# An antibody Fv against a small secreted protein from leotiomyceta

The binder covers a patch of strands on a small secreted protein from leotiomyceta, along with neighboring loops and a short helical turn of leucine, proline and glycine. Both chains of the Fv meet at that turn, and the heavy chain extends across the strands. All structures and binding effects described here are computed predictions, not measurements.

Target sequence: MRFFTTTVAIMAGLSASGSAFVIHTYSDEKCEKAVQKDVNIWDSSCADWIDGFKSFKIKTWGGKHQKAYFFAQGGCSSLPGAIDSGYVDSSTHDYKLGECNSYGDTSVNAVNSLAG

Starting design: VH: DVQLQESGPSLVKPSQTLSLTCSVTGDSKPGLPISWIRKFPGNRLEYMGYVVSDDYKYYNPSLKSRISITRDTSKNQYYLDLNSVTTEDTATYYCANLNLDYWGQGTLVTVSA VL: DIVLTQSPATLSVTPGNSVSLSCRASQSVGTVFHWYQQKSHESPRLLIKYATTLESGIPSRFRGRGRGTRFRLSINSVETEDFGMYFCQQSYSDPPTFGGGTKLEIK

Folding the sequences together gives this model.
Amino acid sequence: MRFFTTTVAIMAGLSASGSAFVIHTYSDEKCEKAVQKDVNIWDSSCADWIDGFKSFKIKTWGGKHQKAYFFAQGGCSSLPGAIDSGYVDSSTHDYKLGECNSYGDTSVNAVNSLAG
Amino acid sequence: DVQLQESGPSLVKPSQTLSLTCSVTGDSKPGLPISWIRKFPGNRLEYMGYVVSDDYKYYNPSLKSRISITRDTSKNQYYLDLNSVTTEDTATYYCANLNLDYWGQGTLVTVSA
Amino acid sequence: DIVLTQSPATLSVTPGNSVSLSCRASQSVGTVFHWYQQKSHESPRLLIKYATTLESGIPSRFRGRGRGTRFRLSINSVETEDFGMYFCQQSYSDPPTFGGGTKLEIK
């Protein structure tokens, strides 16, 4: 059983990897109604939200070849079930810092980050 | 465009190891996660497992400890090994990307004495 | 494992008519549910992802709906190229699983 809270922005002393990327989350589709700022998504972890968010911006890149997996349901129970995935490092072009990302009316309720 | 191609023997004897290769070509990025799926006679599909990295893999419990999925990122190739095969392992084997958006052409493997 | 049960097993239709295929999950899969088409001697082709989202390049006569445990695929005005096997699939929980398929054939 895995427990993840609405907020995972804890942490200096915990990291097995030290690779994290940072997002801002929003309750609307256009990144206008902020919910949480400076959310760390740690390597080899599943961040989980009860209510989720409808849009997000990447604030800080993760490590080289770090890849994010975004889920419509809580938990990261099946990586094939991610609604989107992409590299969250500065050397690719899967995302741009500060740009709004959304999956339409679909909320993101979990995010996983893994080194590739 | 990314393309996947399965290769390997079409006939394997019972009790041997079935070994297949998935070759990835086209516009690839480092370490594309790969899934393996098989289709039995009679149209039943079974998800076999995936590899995301050398340290992050998943195997379907139905295959118990018979399955191994590995990769060689320098060759952009992925390998499926299935040990101790029986005639019940006769199927068409596919590789696909992690979330099953696009699939290889498949390769039929027959297990027969 | 989450069992997906497709019905009917076979569906005979005259081109131009509309059909609806059903898939039932043994427990909720939310919307992490997909539909594939497979024609003879071809690989599966993704049609609908996340219950309702049409994959790029798939004709708009295909429509998915449902959430939780009950899902349907509709094909409005079936064309001759639509005949073949249709599979539902869930990736809500590992292992991903597939339904047993529905064969769509010419009447």

Numbering is sequential along each chain. At the start, heavy Tyr50, Leu98 and Asn99 and light Ser91 and Pro96 surround target Pro80, while CDR-H1 lies against target His65 and Tyr87. Each variant is made from, and compared with, the working design, meaning the best so far.

## The light chain beside the helical turn

Light Y92F, in CDR-L3, leaves predicted binding about unchanged. Phenylalanine keeps the packing against target Gln73 and the backbone hydrogen bond to target Ser77, and light Val32 now reaches Gln73 too. The tyrosine hydroxyl appears dispensable, and the change is not kept.

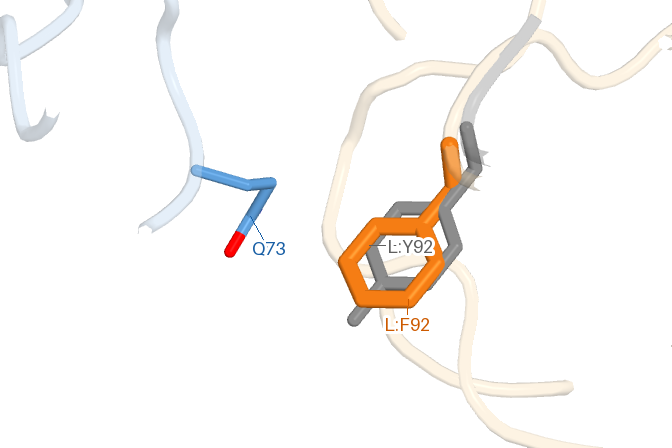
Light Y92F beside target Gln73, with the old side chain gray, the new one orange and the target blue. Throughout, dashed lines are the polar contacts of just the one model drawn; the description keeps to bonds found in a majority of the models.

With light Y50S in CDR-L2 and light Y92F together, predicted affinity stays about level. Phe92 again keeps its contacts. Ser50 gives up the tyrosine's packing on target Ala82 and Ile83 and its hydrogen bonds to the target backbone from Gly81 to Ile83, suggesting that these bring little net benefit. Neither change is carried forward.

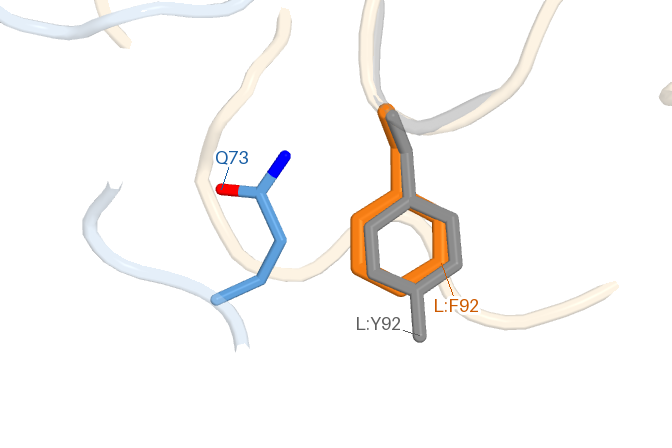
Light Y92F with target Gln73.

## The heavy-chain loops over the strands and turn

Heavy P30Y in CDR-H1, paired with heavy N99L in CDR-H3, is predicted to stabilize the complex. Pro30 rests on target His65 and hydrogen-bonds through its backbone to target Tyr87. Tyr30 lies against target His65, Tyr87 and Thr92 and hydrogen-bonds to Asp89 and Thr92, while heavy Gly31 takes over the backbone bond. Leu99 keeps the contact with target Pro80 and adds Ala82, a nonpolar pair that plausibly suits leucine better than an amide. The credit cannot be divided, and both changes enter the working design.

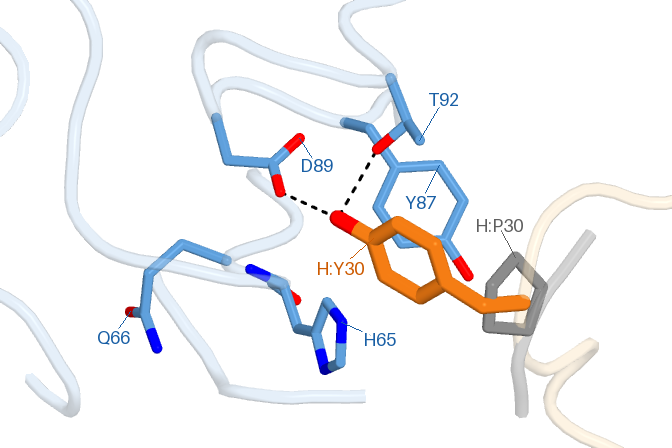
Heavy P30Y among target His65, Gln66, Tyr87, Asp89 and Thr92.

Computed binding holds steady with heavy S53N, in CDR-H2. Serine's contact with target Gly116 gives way to a hydrogen bond to the backbone of target Ala115, and light Tyr50 loses its bond to target Gly81. The exchange seems roughly even, and Ser53 stays.

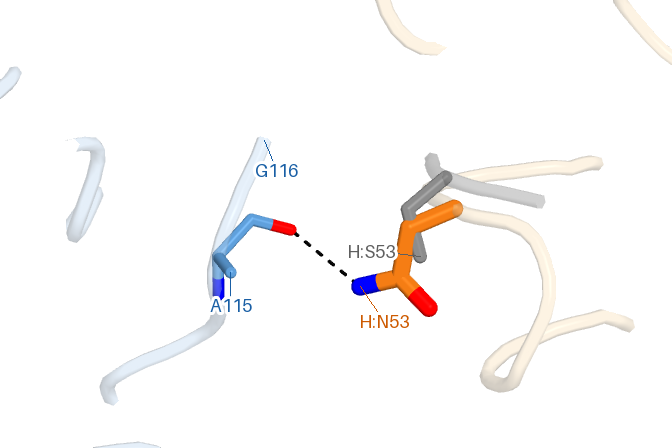
Heavy S53N near target Ala115 and Gly116.

Heavy Y50E, in CDR-H2, makes predicted affinity fall sharply. The tyrosine covers target Leu79 and Pro80, and a charged carboxylate is probably a poor substitute against such nonpolar side chains. The variant cannot be placed reliably on the target, so its contacts are unknown. Tyrosine is retained.

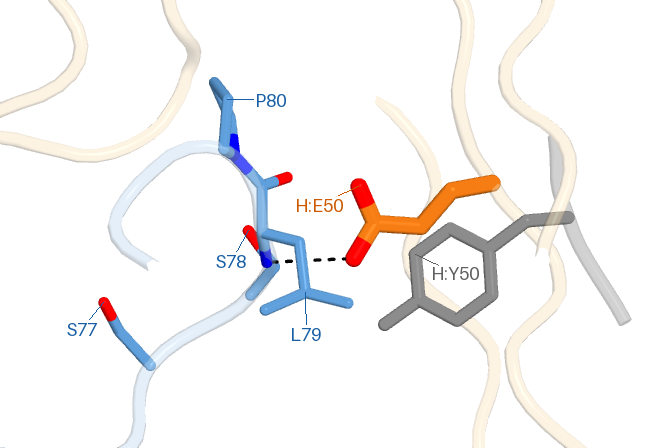
Heavy Y50E with target Ser77, Ser78, Leu79 and Pro80.

When heavy Y30W is combined with heavy L99I, predicted binding is weaker. Trp30 contacts target His65, Tyr87 and Gly116, with hydrogen bonds to His65 and, through its backbone, Tyr87, but it lacks tyrosine's bonds to target Asp89 and Thr92. Ile99 touches target Pro80 and Ala82 as leucine does. Either the lost bonds or isoleucine's different shape could be responsible, and both changes are dropped.

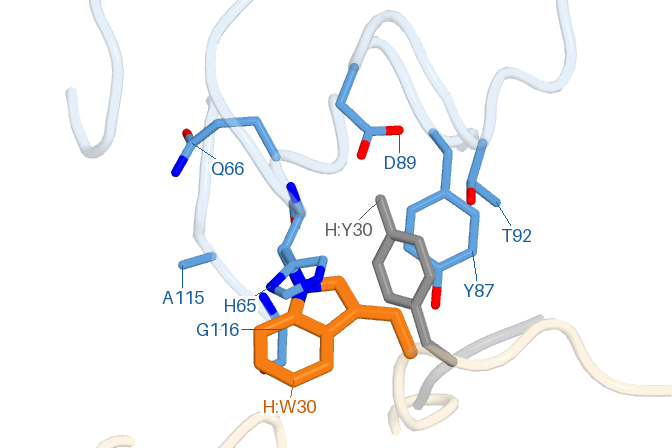
Heavy Y30W with target residues including His65, Tyr87, Asp89, Thr92 and Gly116.

## CDR-L3 at the helical turn

With light D94L, predicted affinity rises. Aspartate touches and hydrogen-bonds to target Ser78, whereas leucine lies against both Ser78 and Pro80. Extending the nonpolar enclosure of the proline, with no charge to strip of water, likely outweighs the lost bond. Heavy Gly31 also loses its backbone bond to target Tyr87. Leu94 joins the working design.

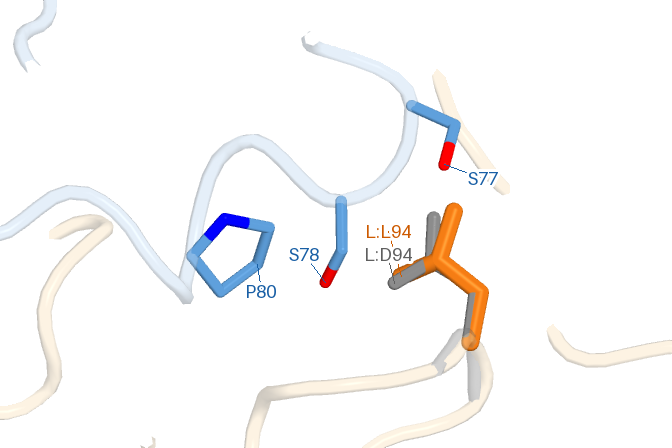
Light D94L beside target Ser77, Ser78 and Pro80.

## The heavy-chain face and its surroundings

Heavy Y30T with light V32I, in CDR-L1, leaves predicted binding essentially unchanged. In the current working design, heavy Tyr30 is modelled against target His65 and Gly116, with a backbone bond to target Tyr87, and threonine keeps only that bond. Light Ile32 touches target Gly81 as valine does, while light Tyr50 loses its bond there. A ring at heavy position 30 may be optional, though the changes could offset each other. Neither is kept.

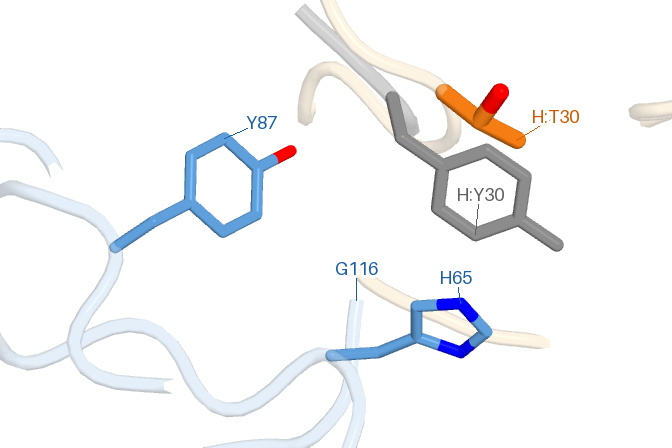
Heavy Y30T with target His65, Tyr87 and Gly116.

Computed binding goes down with heavy S53T. Serine sits against target Gly116, but threonine only grazes Ala115 and Gly116. Heavy Tyr30 regains contacts with target Tyr87, Asp89 and Thr92 without rescuing the variant. Since asparagine is tolerated here, branching next to the backbone is a likelier problem than size. Ser53 remains.

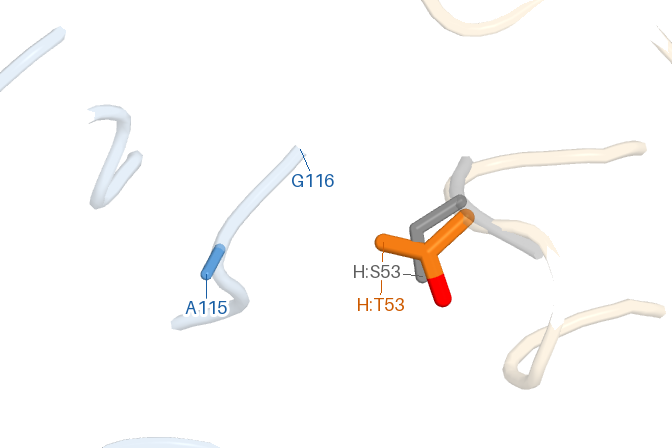
Heavy S53T near target Ala115 and Gly116, with the old binder laid onto the new pose.

Heavy Y50N is predicted to destabilize the complex severely. No trustworthy arrangement emerges to show what replaces the ring on target Leu79 and Pro80. A neutral amide fails much as glutamate does, which points to loss of the broad aromatic surface and not to charge alone. The change is discarded.

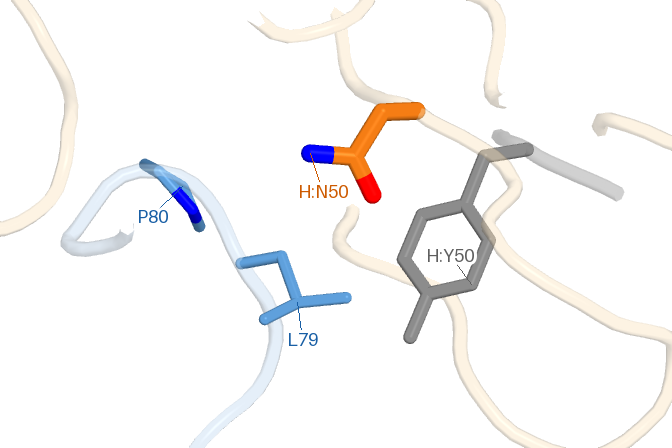
Heavy Y50N beside target Leu79 and Pro80.

For heavy D101E, in CDR-H3, predicted affinity is about the same. Neither acid makes a lasting contact with the target, so lengthening the side chain while keeping its charge seems to matter little. Asp101 stays.

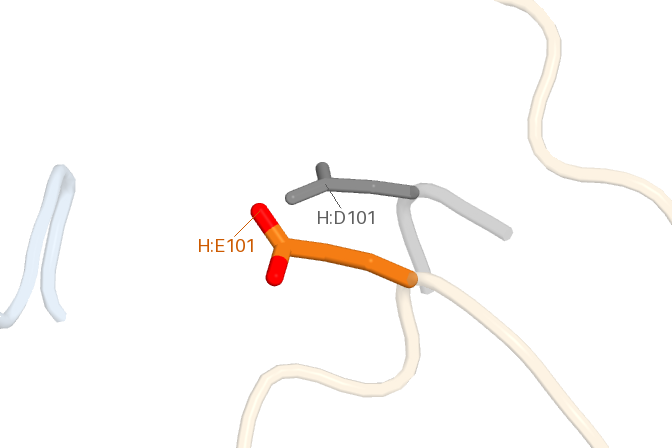
Heavy D101E, with no target residue close enough to be drawn.

Heavy L32A, in CDR-H1, has no appreciable effect on computed binding. Leucine and alanine each just brush target Tyr87, so the larger side chain apparently has little packing to lose. The working design keeps leucine.

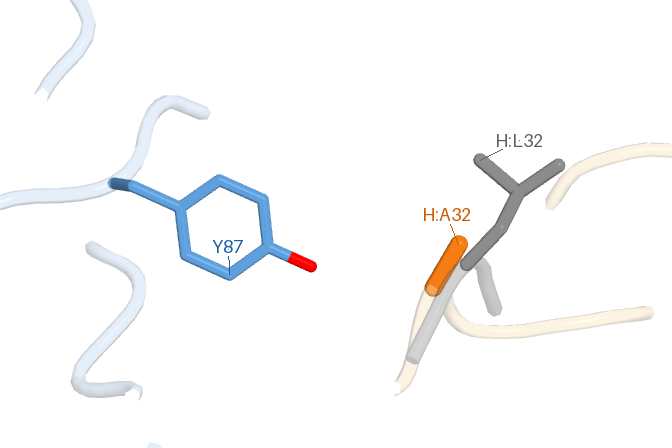
Heavy L32A near target Tyr87.

Predicted binding is reduced by heavy K29V and Y30R together. Val29 still touches target Tyr87 but cannot form lysine's salt bridge with target Asp94. Arg30 keeps target His65 while losing the Gly116 contact and the backbone bond to Tyr87, and light Tyr50 loses its bond to target Gly81. The lost polar pairings are a plausible cause, but neither change is isolated. Both are set aside.

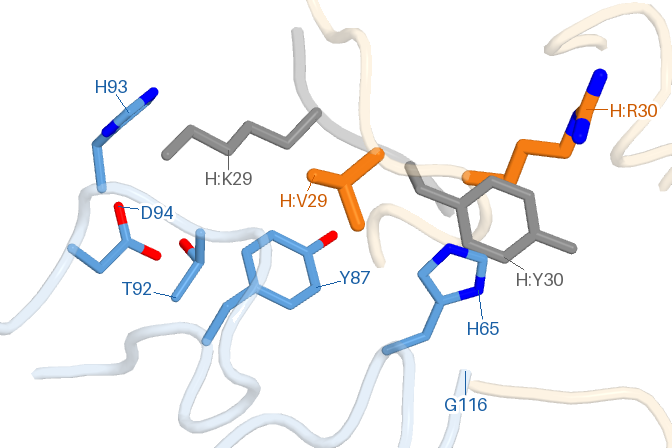
Heavy K29V and Y30R with target residues including His65, Tyr87, Asp94 and Gly116.

With heavy P33W in CDR-H1 and heavy Y56H in CDR-H2, predicted affinity falls steeply. Pro33 only skims target Lys67 and Tyr69, while tryptophan presses on Lys67 and Gly116. His56 keeps target Leu114 and adds Leu79. Nearby, heavy Lys29 loses target Tyr87 and its salt bridge, and heavy Tyr30 trades its backbone bond to Tyr87 for contacts with target Ser91 and Thr92. The bulky indole may displace CDR-H1, although histidine could share the blame. The pair is not kept.

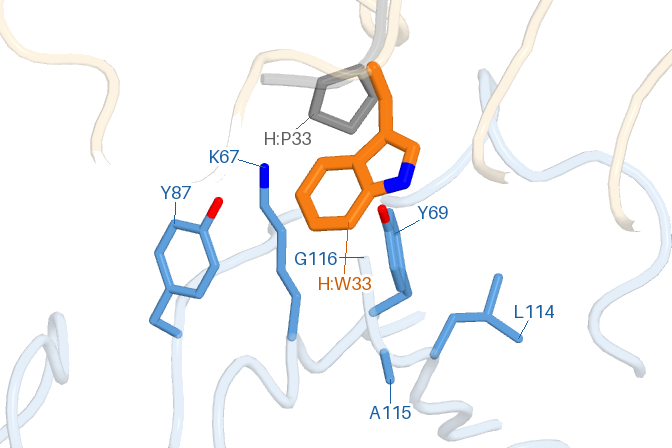
Heavy P33W with target residues including Lys67, Tyr69, Tyr87 and Gly116.

Heavy P33F alone makes predicted binding weaker. The ring gains packing on target Lys67, Tyr69 and Gly116, heavy Lys29 reaches target Thr92, and heavy Tyr30 adds contacts with target Tyr87 and Asp89. Yet Tyr30 again loses its backbone bond to Tyr87. Proline, which stays, may hold a loop shape worth more than the added contacts.

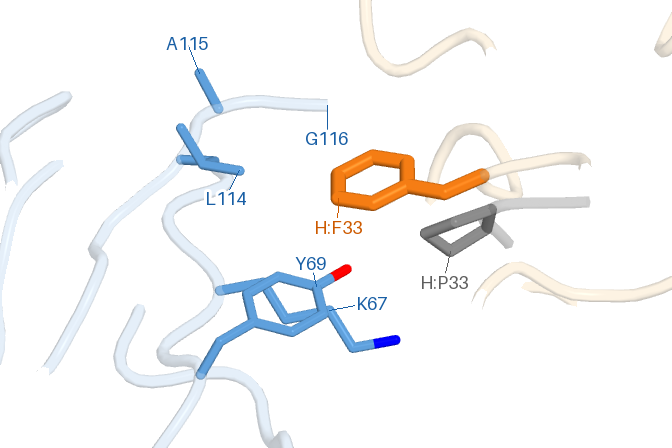
Heavy P33F among target Lys67, Tyr69, Leu114, Ala115 and Gly116.

Heavy V52A, in CDR-H2, sends computed binding far down. Valine lies loosely by target Tyr69, Leu79, Ala115 and Gly116, and alanine just as loosely by target Arg2, Leu79 and Leu114. Heavy Tyr56 leaves target Leu114 for Met1, heavy Asp54 forms a salt bridge with target Arg2, and heavy Lys29 reaches target Thr92. Valine's faint contacts do not explain so large a loss, but the shifts suggest that it helps seat the loop. It is retained.

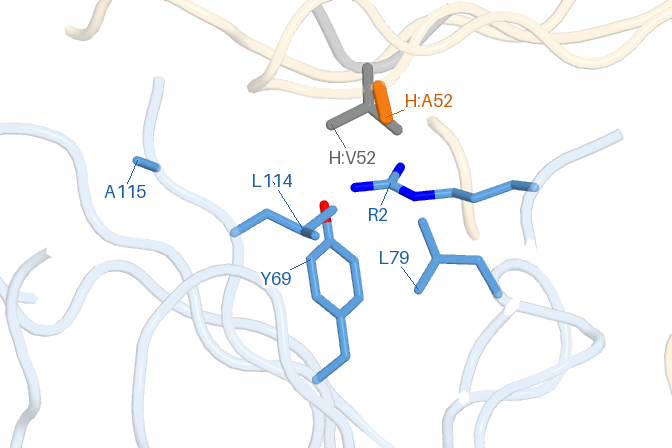
Heavy V52A with target Arg2, Tyr69, Leu79, Leu114 and Ala115.

## The helical turn and the strand that follows

Light Y50V is predicted to stabilize the complex. Tyrosine hydrogen-bonds to the backbone of target Gly81 and lies against Ala82 and Ile83, whereas valine touches only Ile83. The contacts alone do not account for the gain. A compact nonpolar group may fit that isoleucine better than the ring does, while serine, neutral earlier, offers it no packing. Val50 enters the working design.

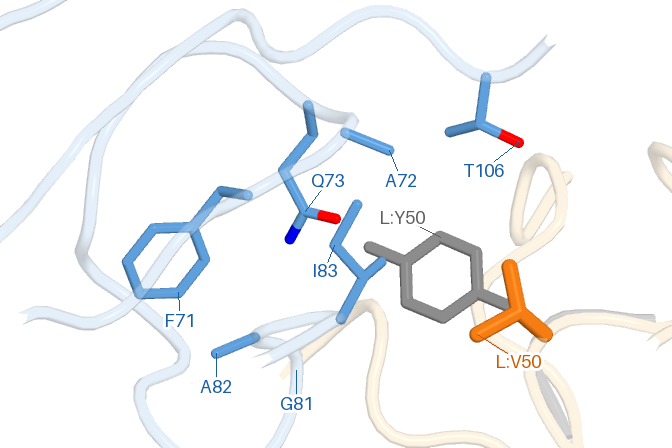
Light Y50V with target residues including Gly81, Ala82 and Ile83.

Predicted affinity falls when heavy L99V is paired with light S93G, in CDR-L3. Leu99 now spans target Pro80, Ala82 and Asp84, and the shorter valine reaches only Pro80. Light position 93 hardly meets target Ser78 in either form, but light Tyr92 loses a backbone bond to target Gln73. Reduced reach or a more flexible loop could each contribute, and neither change is kept.

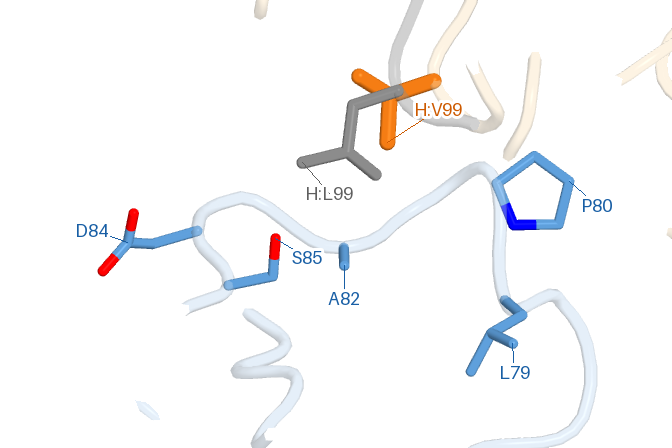
Heavy L99V with target Leu79, Pro80, Ala82, Asp84 and Ser85.

## The whole interface

The best design carries heavy P30Y and N99L with light Y50V and D94L, and its predicted binding is far stronger than that of the starting design.

Final design: VH: DVQLQESGPSLVKPSQTLSLTCSVTGDSKYGLPISWIRKFPGNRLEYMGYVVSDDYKYYNPSLKSRISITRDTSKNQYYLDLNSVTTEDTATYYCANLLLDYWGQGTLVTVSA VL: DIVLTQSPATLSVTPGNSVSLSCRASQSVGTVFHWYQQKSHESPRLLIKVATTLESGIPSRFRGRGRGTRFRLSINSVETEDFGMYFCQQSYSLPPTFGGGTKLEIK

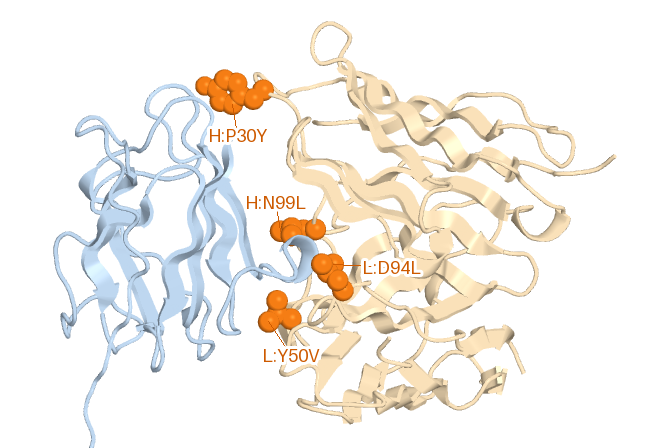
The final complex, with the target pale blue, the binder pale orange and the side chains that differ from the start as orange spheres.

The predictions favor a nonpolar enclosure around target Leu79 and Pro80, built from an aromatic ring at heavy position 50, leucines at heavy 98 and 99 and light 94, and light Pro96. Light Ser91 and Tyr92 add backbone hydrogen bonds, and a compact valine at light 50 suits target Ile83.

Over the strands and loops, heavy Tyr30 offers both packing and hydrogen bonds to target Asp89, Ser91 and Thr92, although its pose varies and its own contribution is never isolated. Heavy Tyr56 covers target Leu114. The predictions also favor keeping heavy Pro33 and Val52, which touch little but may position their loops.

Predicted binding suffers with short polar or charged residues at heavy 50, large rings at heavy 33, alanine at heavy 52 and threonine at heavy 53. Paired changes argue more tentatively against valine or isoleucine at heavy 99 and against removing heavy Lys29.